Fitting a helical minibinder to a cytochrome c5 family protein

The chemical problem at this site was a shortage of things to hold. The target, a cytochrome c5 family protein from Oceanospirillaceae, offered a patch of glycine, alanine, valine and proline, with exposed backbone and several lysines. A binder had to lie close against small side chains while accommodating the charges beside them. Every structure and binding outcome here came from computation, and nothing was measured.

The target: MKKIIKLAMTVLIFAAPFGVQADGQAIYDKHCKGCHVAGVGNAPKPGDAASWEARIAKGEDAMLAVVVAGKGAMPPKGTCATCDETTLRAAINVLISQ

The 72-residue starting binder: QPLGHFSVEEVENIIHALVRMFRSQGMTDERELERAVVREARRALRKNGAHLSARQLRRIFRRVRRRLRAAA

The two are predicted to dock like this:
């Protein structure tokens, strides 16, 4: 009974890795937010659920493929030449959750 | 304030996207490109609470174009 208390205290304090989410937000702010907020080239606006519904229904992999390739006014990777696909996926998830 | 809720970097990204759009539509003349990008950037930004002048946007356009040419 008293041996269980030792394990519970160790686990809860240590789990705060913020790197992936922080990277996604920083990339969204720097590379995505301006054009999407302004609706440049018919970019779907953050928080416009009707604009995002069909895109979200196709899935994250389809949205990632569009971002990697670029589309119309949106440059490849939203100009983030050093972003890998994991980082771009994190930024997409920030964009669509507005 | 003229930028509204936009940073200078965000306005630069908007201008870059518009350059890409007009180039993909066949616009090759640099003066025509500048006028079209500045007009469209001003329209889009004004709809979203930013009131940069055409002169301010031309200055930013020329900075973006210089960076794009240097990266080529």
């Amino acid at each position: 009974m008293k041996k269980i208390i030792k394990l519970a205290m160790t686990v809860l304090i240590f789990a705060a890795p913020f790197g992936v989410q922080a990277d996604g937000q920083a990339i969204y702010d720097k590379h995505c937010k301006g054009c999407h907020v302004a609706g440049v080239g018919n970019a779907p606006k953050p928080g416009d659920a009707a604009s995002w519904e069909a895109r979200i229904a196709k899935g994250e992999d389809a949205m990632l493929a569009v971002v990697v390739a670029g589309k119309g006014a949106m440059p490849p990777k939203g100009t983030c030449a050093t972003c890998d696909e994991t980082t771009l996926r994190a930024a997409i998830n920030v964009l669509i959750s507005q | 304030q003229p930028l509204g809720h936009f940073s200078v970097e965000e306005v630069e990204n908007i201008i870059h996207a518009l350059v890409r759009m007009f180039r993909s539509q066949g616009m090759t003349d640099e003066r025509e490109l500048e006028r079209a990008v500045v007009r469209e950037a001003r329209r889009a930004l004004r709809k979203n609470g930013a009131h940069l002048s055409a002169r301010q946007l031309r200055r930013i356009f020329r900075r973006v174009r210089r960076r794009l040419r240097a990266a080529a």

The binder's first helix lay across a helical stretch of the target, from D29 to A38, and reached loops around target V40 and G72 to P75. A script made substitutions in the best design so far, the parent, and each candidate was compared with that parent. Substitutions always refer to the binder.

The first candidate was E10->V/N13->M/A17->F, all in the first helix. E10 had rested against target G34, N13 had hydrogen-bonded to the backbone of target K30, and A17 had touched target A73. Predicted affinity fell sharply, and no reliable bound arrangement emerged. Lost polar groups or added bulk could each have been responsible.

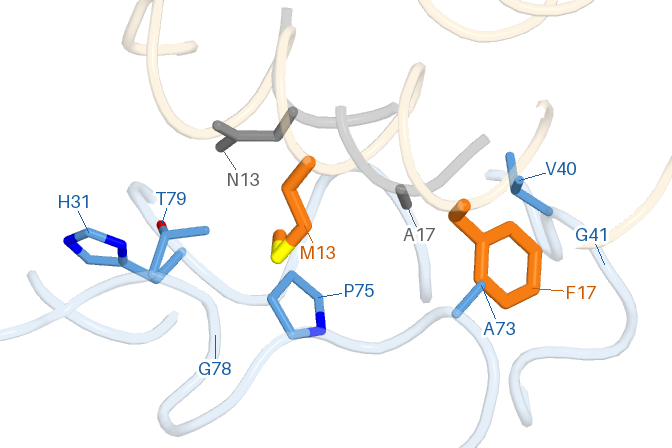
N13->M/A17->F near target H31, V40 and A73, with old side chains gray, new ones orange and target residues blue. Dashes in these pictures mark polar contacts in a single prediction; only those that persist from model to model count as bonds in the text.

I14->R replaced an isoleucine nestled among target G34, C35, A38 and V40. This was expected to reduce affinity greatly, and the binder had no dependable placement. A long, charged side chain probably could not stand in for a compact hydrocarbon on this nonpolar patch.

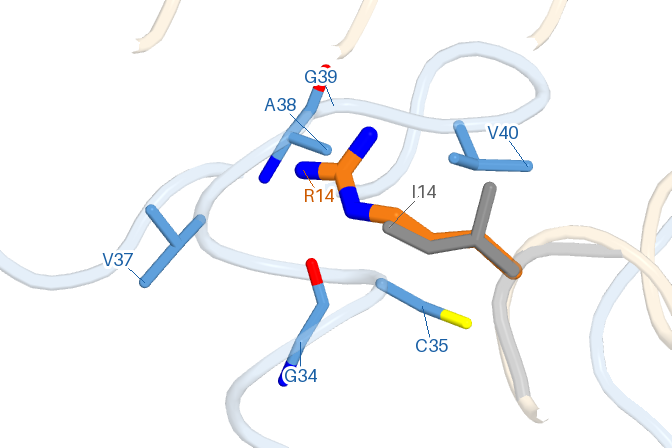
I14->R beside target G34, C35, A38 and V40.

Next came F6->L/L18->F/R20->F. F6, in a binder loop, had covered target G34, V37 and A38, while L18 met target V40. R20 had lain along target A73, M74 and P75, hydrogen-bonding to the backbone of G72 and M74. Predicted affinity dropped steeply, leaving the docking uncertain. With both ends of the interface altered, no single cause could be identified.

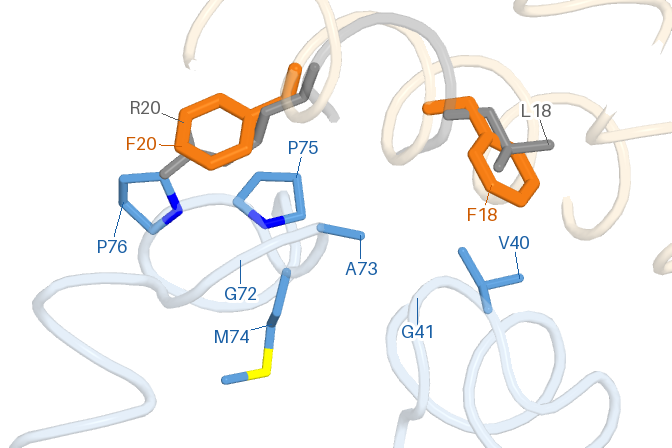
R20->F/L18->F with target V40 and the G72 to P76 loop.

E10->R reversed the charge of the glutamate lying against target G34. The result was a large fall in predicted affinity and no trustworthy complex. Target K30 and K33 were nearby, so repulsion was a plausible explanation, as was arginine's length.

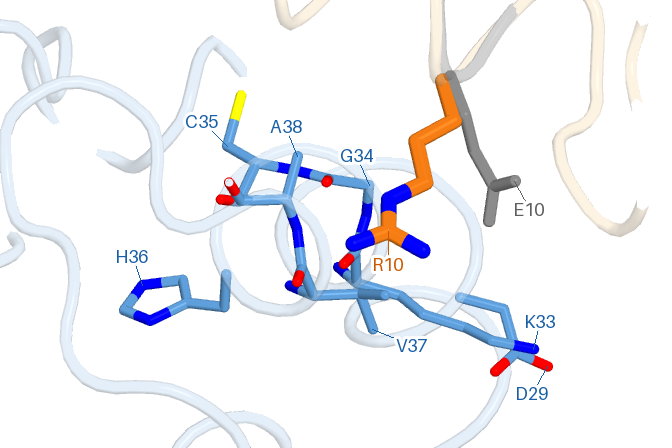
E10->R near target D29, K33 and G34.

F6->E/I14->A/A17->H changed the two hydrophobic residues that shared target G34 and A38, plus the alanine facing target A73. Affinity was expected to be much lower, and the model could not settle the binder in place. Stripping away nonpolar surface may have mattered, as may crowding by histidine.

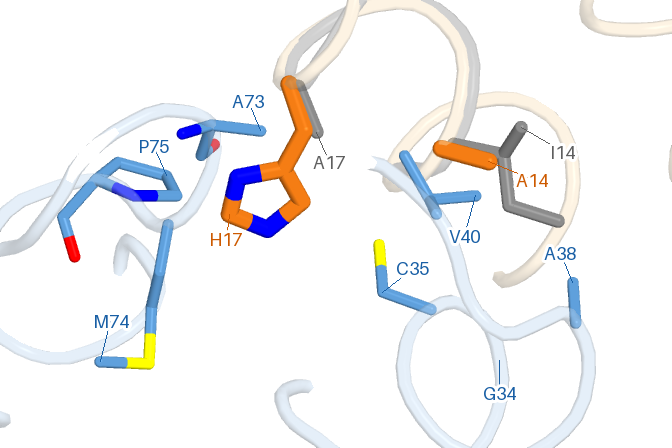
I14->A/A17->H with target C35, A38, V40 and A73.

In E10->R/N13->H/A17->G, the old residues had met target G34, the K30 backbone and A73, respectively. Predicted affinity fell a long way, with no convincing bound structure. Arginine at position 10 had done similar damage alone, so this said little about the histidine or glycine.

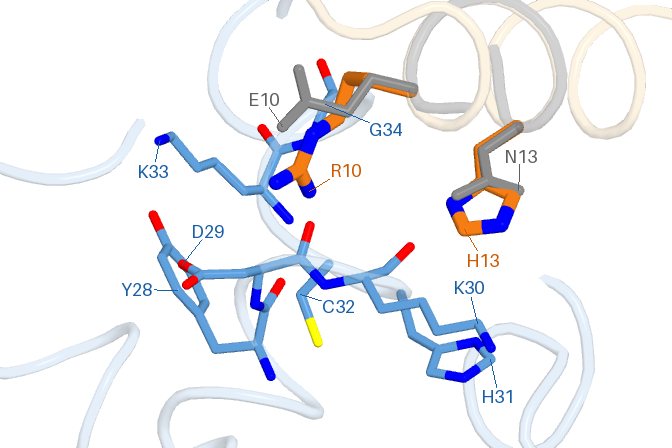
E10->R/N13->H along target D29 to G34.

F6->L/E10->Q/R20->Q altered the ring over target G34, V37 and A38, the acid against G34, and the arginine on the G72 to P75 loop. Predicted affinity stayed about level, and the parent was kept. L6 made no lasting contact, but Q10 lay against target D29 and K30 and hydrogen-bonded to the D29 backbone. Q20 preserved the backbone bonds to G72 and M74 and still touched P75. Binder N13 gained hydrogen bonds to target H31 and T79, while I14 lost A38 and V40, and A17 lost A73. New polar contacts seemed to offset lost nonpolar ones.

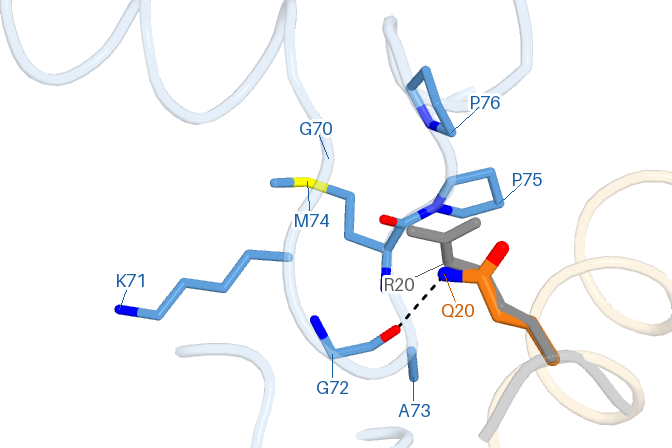
R20->Q beside target G72, M74 and P75.

F6->H/E9->A/I14->W changed both residues on the target's G34 and A38 patch, along with a glutamate that formed a salt bridge to target K30. This was expected to reduce affinity severely, and no clear binding mode remained. Tryptophan may have been too large for the isoleucine's place, though its effect was not isolated.

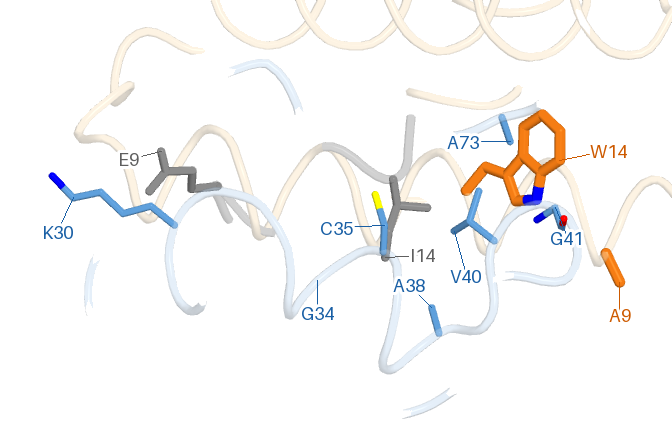
I14->W/E9->A with target K30, G34, C35 and V40.

A17->M lengthened the small side chain facing target A73. Predicted affinity plunged, and the binder's position became unreliable. The helix probably approached the target too closely here to admit methionine, a reading consistent with the earlier phenylalanine and histidine candidates.

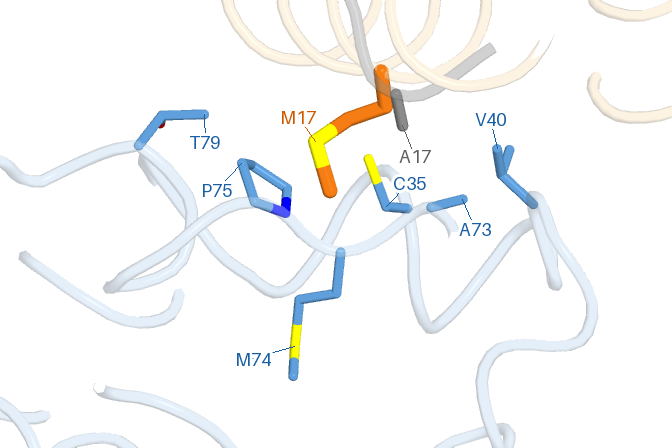
A17->M near target V40, A73 and P75.

E9->Q exchanged the acid paired with target K30 for an amide of similar size. Predicted affinity rose, and this candidate became the parent. Q9 only grazed K30, the salt bridge was gone, and binder I14 lost touch with target A38. The contacts did not explain the gain, although exposed salt bridges often contribute little because water competes for both charges.

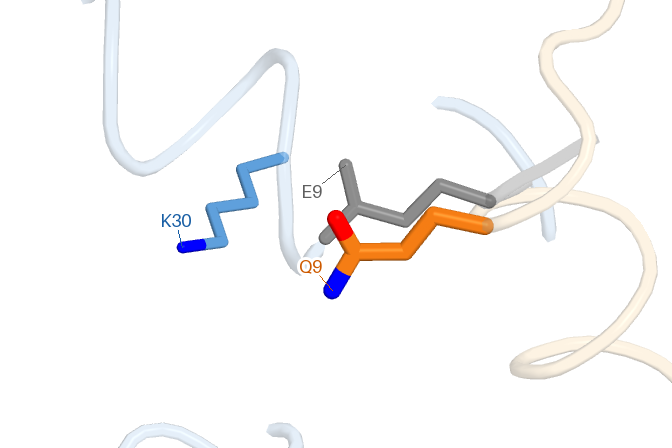
E9->Q next to target K30.

N13->D/A44->R/N48->S reached into the binder's second helix, where A44 had brushed target A38 and N48 had leaned on target V37. N13 had supplied the bond to the target's K30 backbone. Predicted affinity fell heavily, without a credible docked structure. Aspartate cannot donate a hydrogen bond as asparagine does, which offered one possible reason among the three changes.

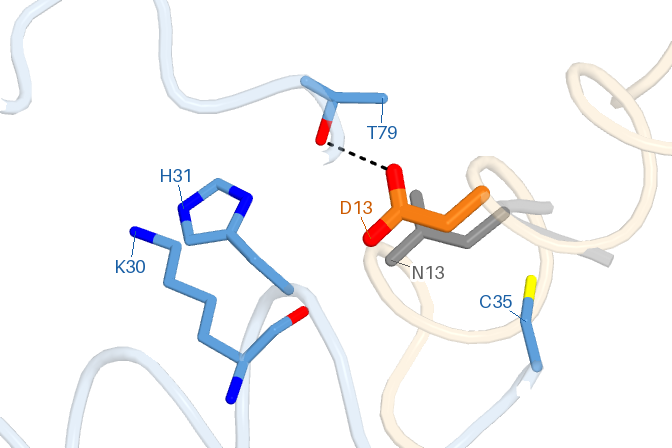
N13->D near target K30, H31 and T79.

E10->R/N13->D/R20->L followed. In this parent, E10 formed a salt bridge with target K33 as well as touching G34, while N13 and R20 held their backbone bonds. A large reduction in affinity was predicted, and the complex was poorly defined. The charge reversal at position 10 might have sufficed, so the other substitutions could not be judged.

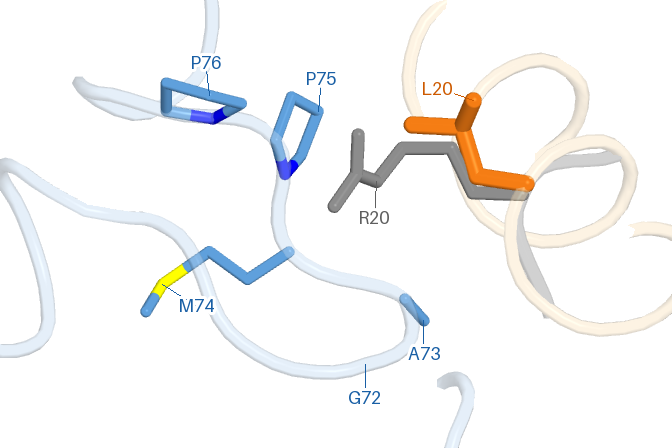
R20->L against target G72 to P76.

A44->W put a large ring on the second helix, where alanine had just reached target A38. Affinity was expected to suffer badly, and no well-supported arrangement was found. Whatever room lay beside the alanine was apparently too small for a rigid indole.

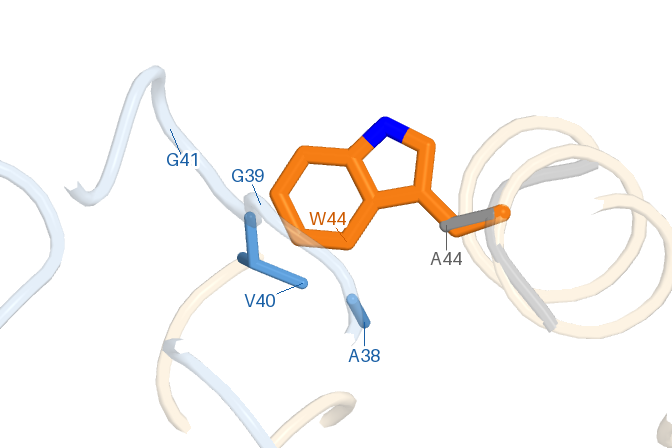
A44->W beside target A38, G39 and V40.

I14->D placed an acid where isoleucine had contacted target G34, C35 and V40. Predicted affinity again fell greatly, with the placement left in doubt. Both charges had now fared poorly here, suggesting that this patch needed nonpolar contact and could not repay the cost of pulling a charge out of water.

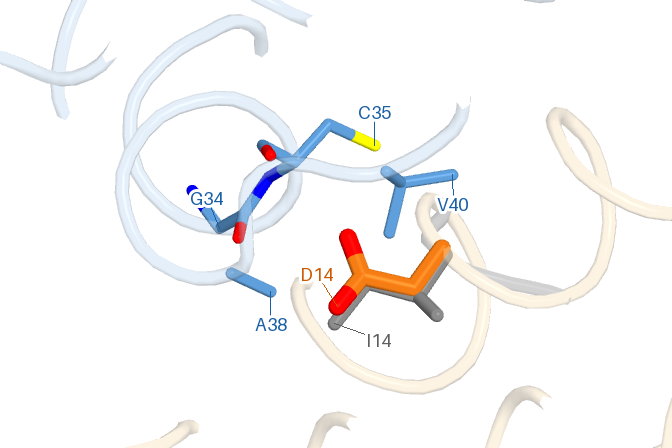
I14->D with target G34, C35, A38 and V40.

E10->D/I15->V/A17->G shortened three side chains in the first helix. E10 had paired with target K33 and touched G34, I15 had no consistent target contact, and A17 had met target A73. The combination was expected to enhance affinity greatly, and it became the parent. D10 kept its predecessor's contacts and added a hydrogen bond to the G34 backbone. V15 stayed clear of the target, G17 skimmed target V40 and A73, and binder I14 regained target A38. Smaller residues may have let the helix sit closer, but the credit belonged to the set.

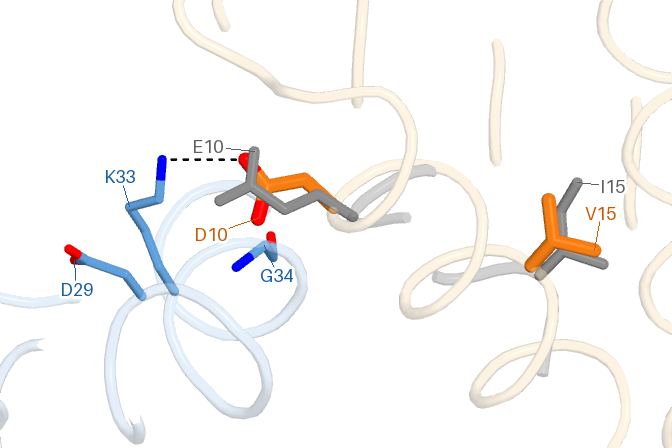
E10->D/I15->V, shown with target D29, K33 and G34.

F6->T/Q9->E/R20->F changed the ring over target G34, V37 and A38, the glutamine against K30, and the arginine bonded to the G72 and M74 backbone. Predicted affinity was essentially unchanged, so the parent stayed. T6 lost steady contact, E9 restored the K30 salt bridge, and F20 spread over target G72, M74, P75 and P76 without hydrogen bonds. Binder H16, M21 and N48 picked up target T79, G72 and A38, respectively, while D10 lost its backbone bond and I14 lost A38. Gains and losses appeared to cancel.

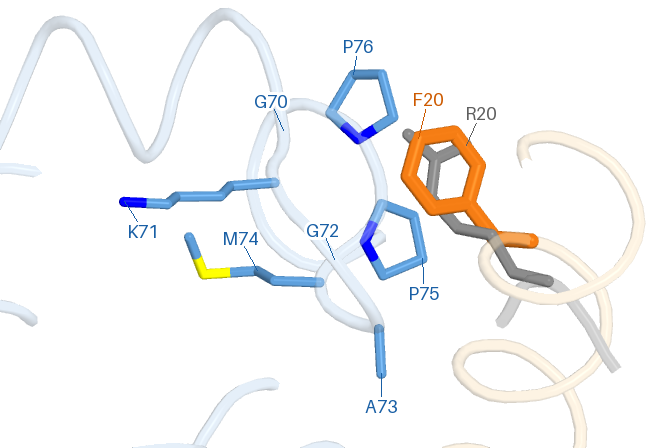
R20->F along target G72, M74, P75 and P76.

Q9->L/D10->S/L18->K replaced the glutamine against target K30, the aspartate holding K33 and G34, and the leucine on V40. Predicted affinity fell markedly, and the binder was modelled in a different position. There L9 brushed target R89, S10 hydrogen-bonded to target E60, and K18 bonded to the backbone of target S97. Removing the acid and adding a charge beside V40 may together have disfavored the original site.

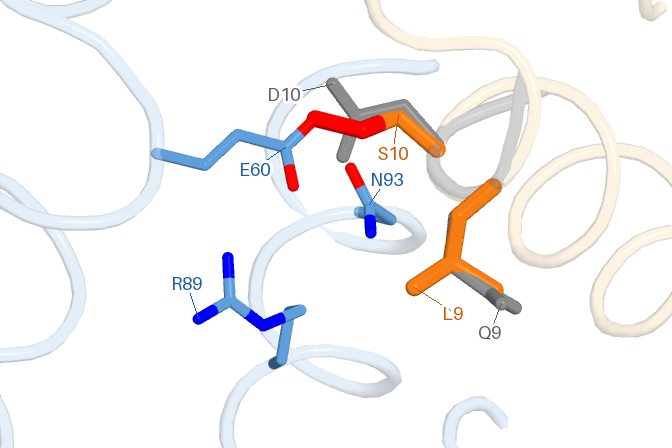
D10->S/Q9->L with target E60, R89 and N93.

A44->L enlarged the second-helix alanine at the edge of target A38. Predicted affinity went up, and the substitution was kept. L44 settled against target V40, which binder I14 and L18 also touched. Leucine seemed long enough to extend that hydrophobic cluster without the crowding inferred for tryptophan.

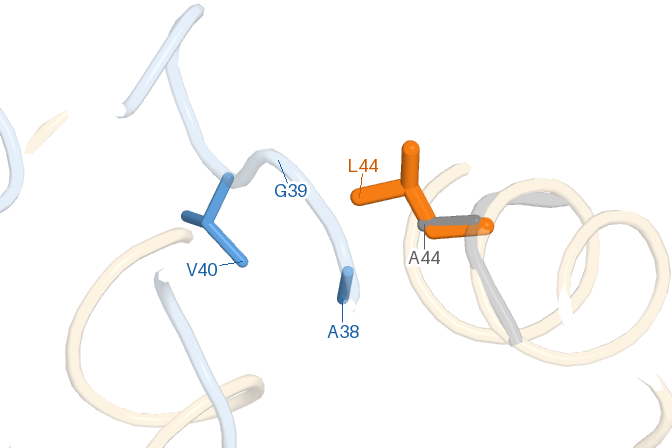
A44->L near target A38, G39 and V40.

That candidate was the best overall. It carried E9->Q/E10->D/I15->V/A17->G/A44->L, with a confidently modelled interface and predicted affinity far above that of the starting binder.

Its sequence: QPLGHFSVQDVENIVHGLVRMFRSQGMTDERELERAVVREARRLLRKNGAHLSARQLRRIFRRVRRRLRAAA

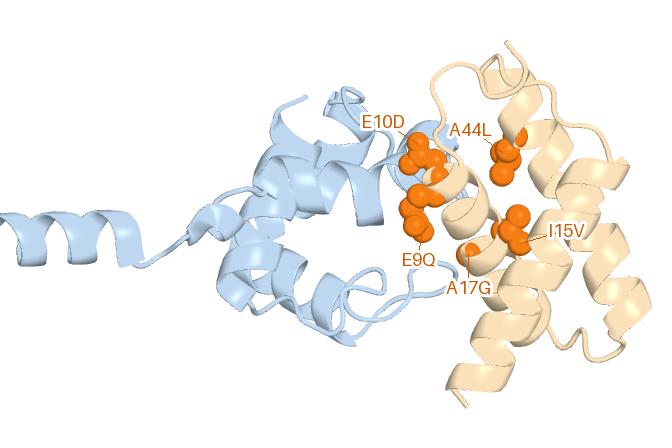
The final complex, with the target pale blue, the binder pale orange and the side chains that differ from the start as orange spheres.

What this target wanted, as far as the predictions went, was a close-fitting helix with a compact hydrophobic center. They favored isoleucine at binder position 14 over target G34, C35, A38 and V40, with leucines at 18 and 44 around V40. They also favored a very small residue at 17 and a short acid at 10, paired with target K33 and bonded to the G34 backbone, although that glycine and aspartate were adopted together. Neutral glutamine was preferred to glutamate at 9. Asparagine remained at 13, bonded to the target's K30 backbone, but its replacements were never tested alone.

The ends appeared more forgiving. F6 and R20 contacted the target in the final design, yet some combinations replaced both with little predicted change, using glutamine or phenylalanine at 20. Binder K47 remained near target K45, a like-charge pairing left untested. The predictions argued against either charge at 14, arginine at 10, a bulky side chain at 17 and tryptophan at 44.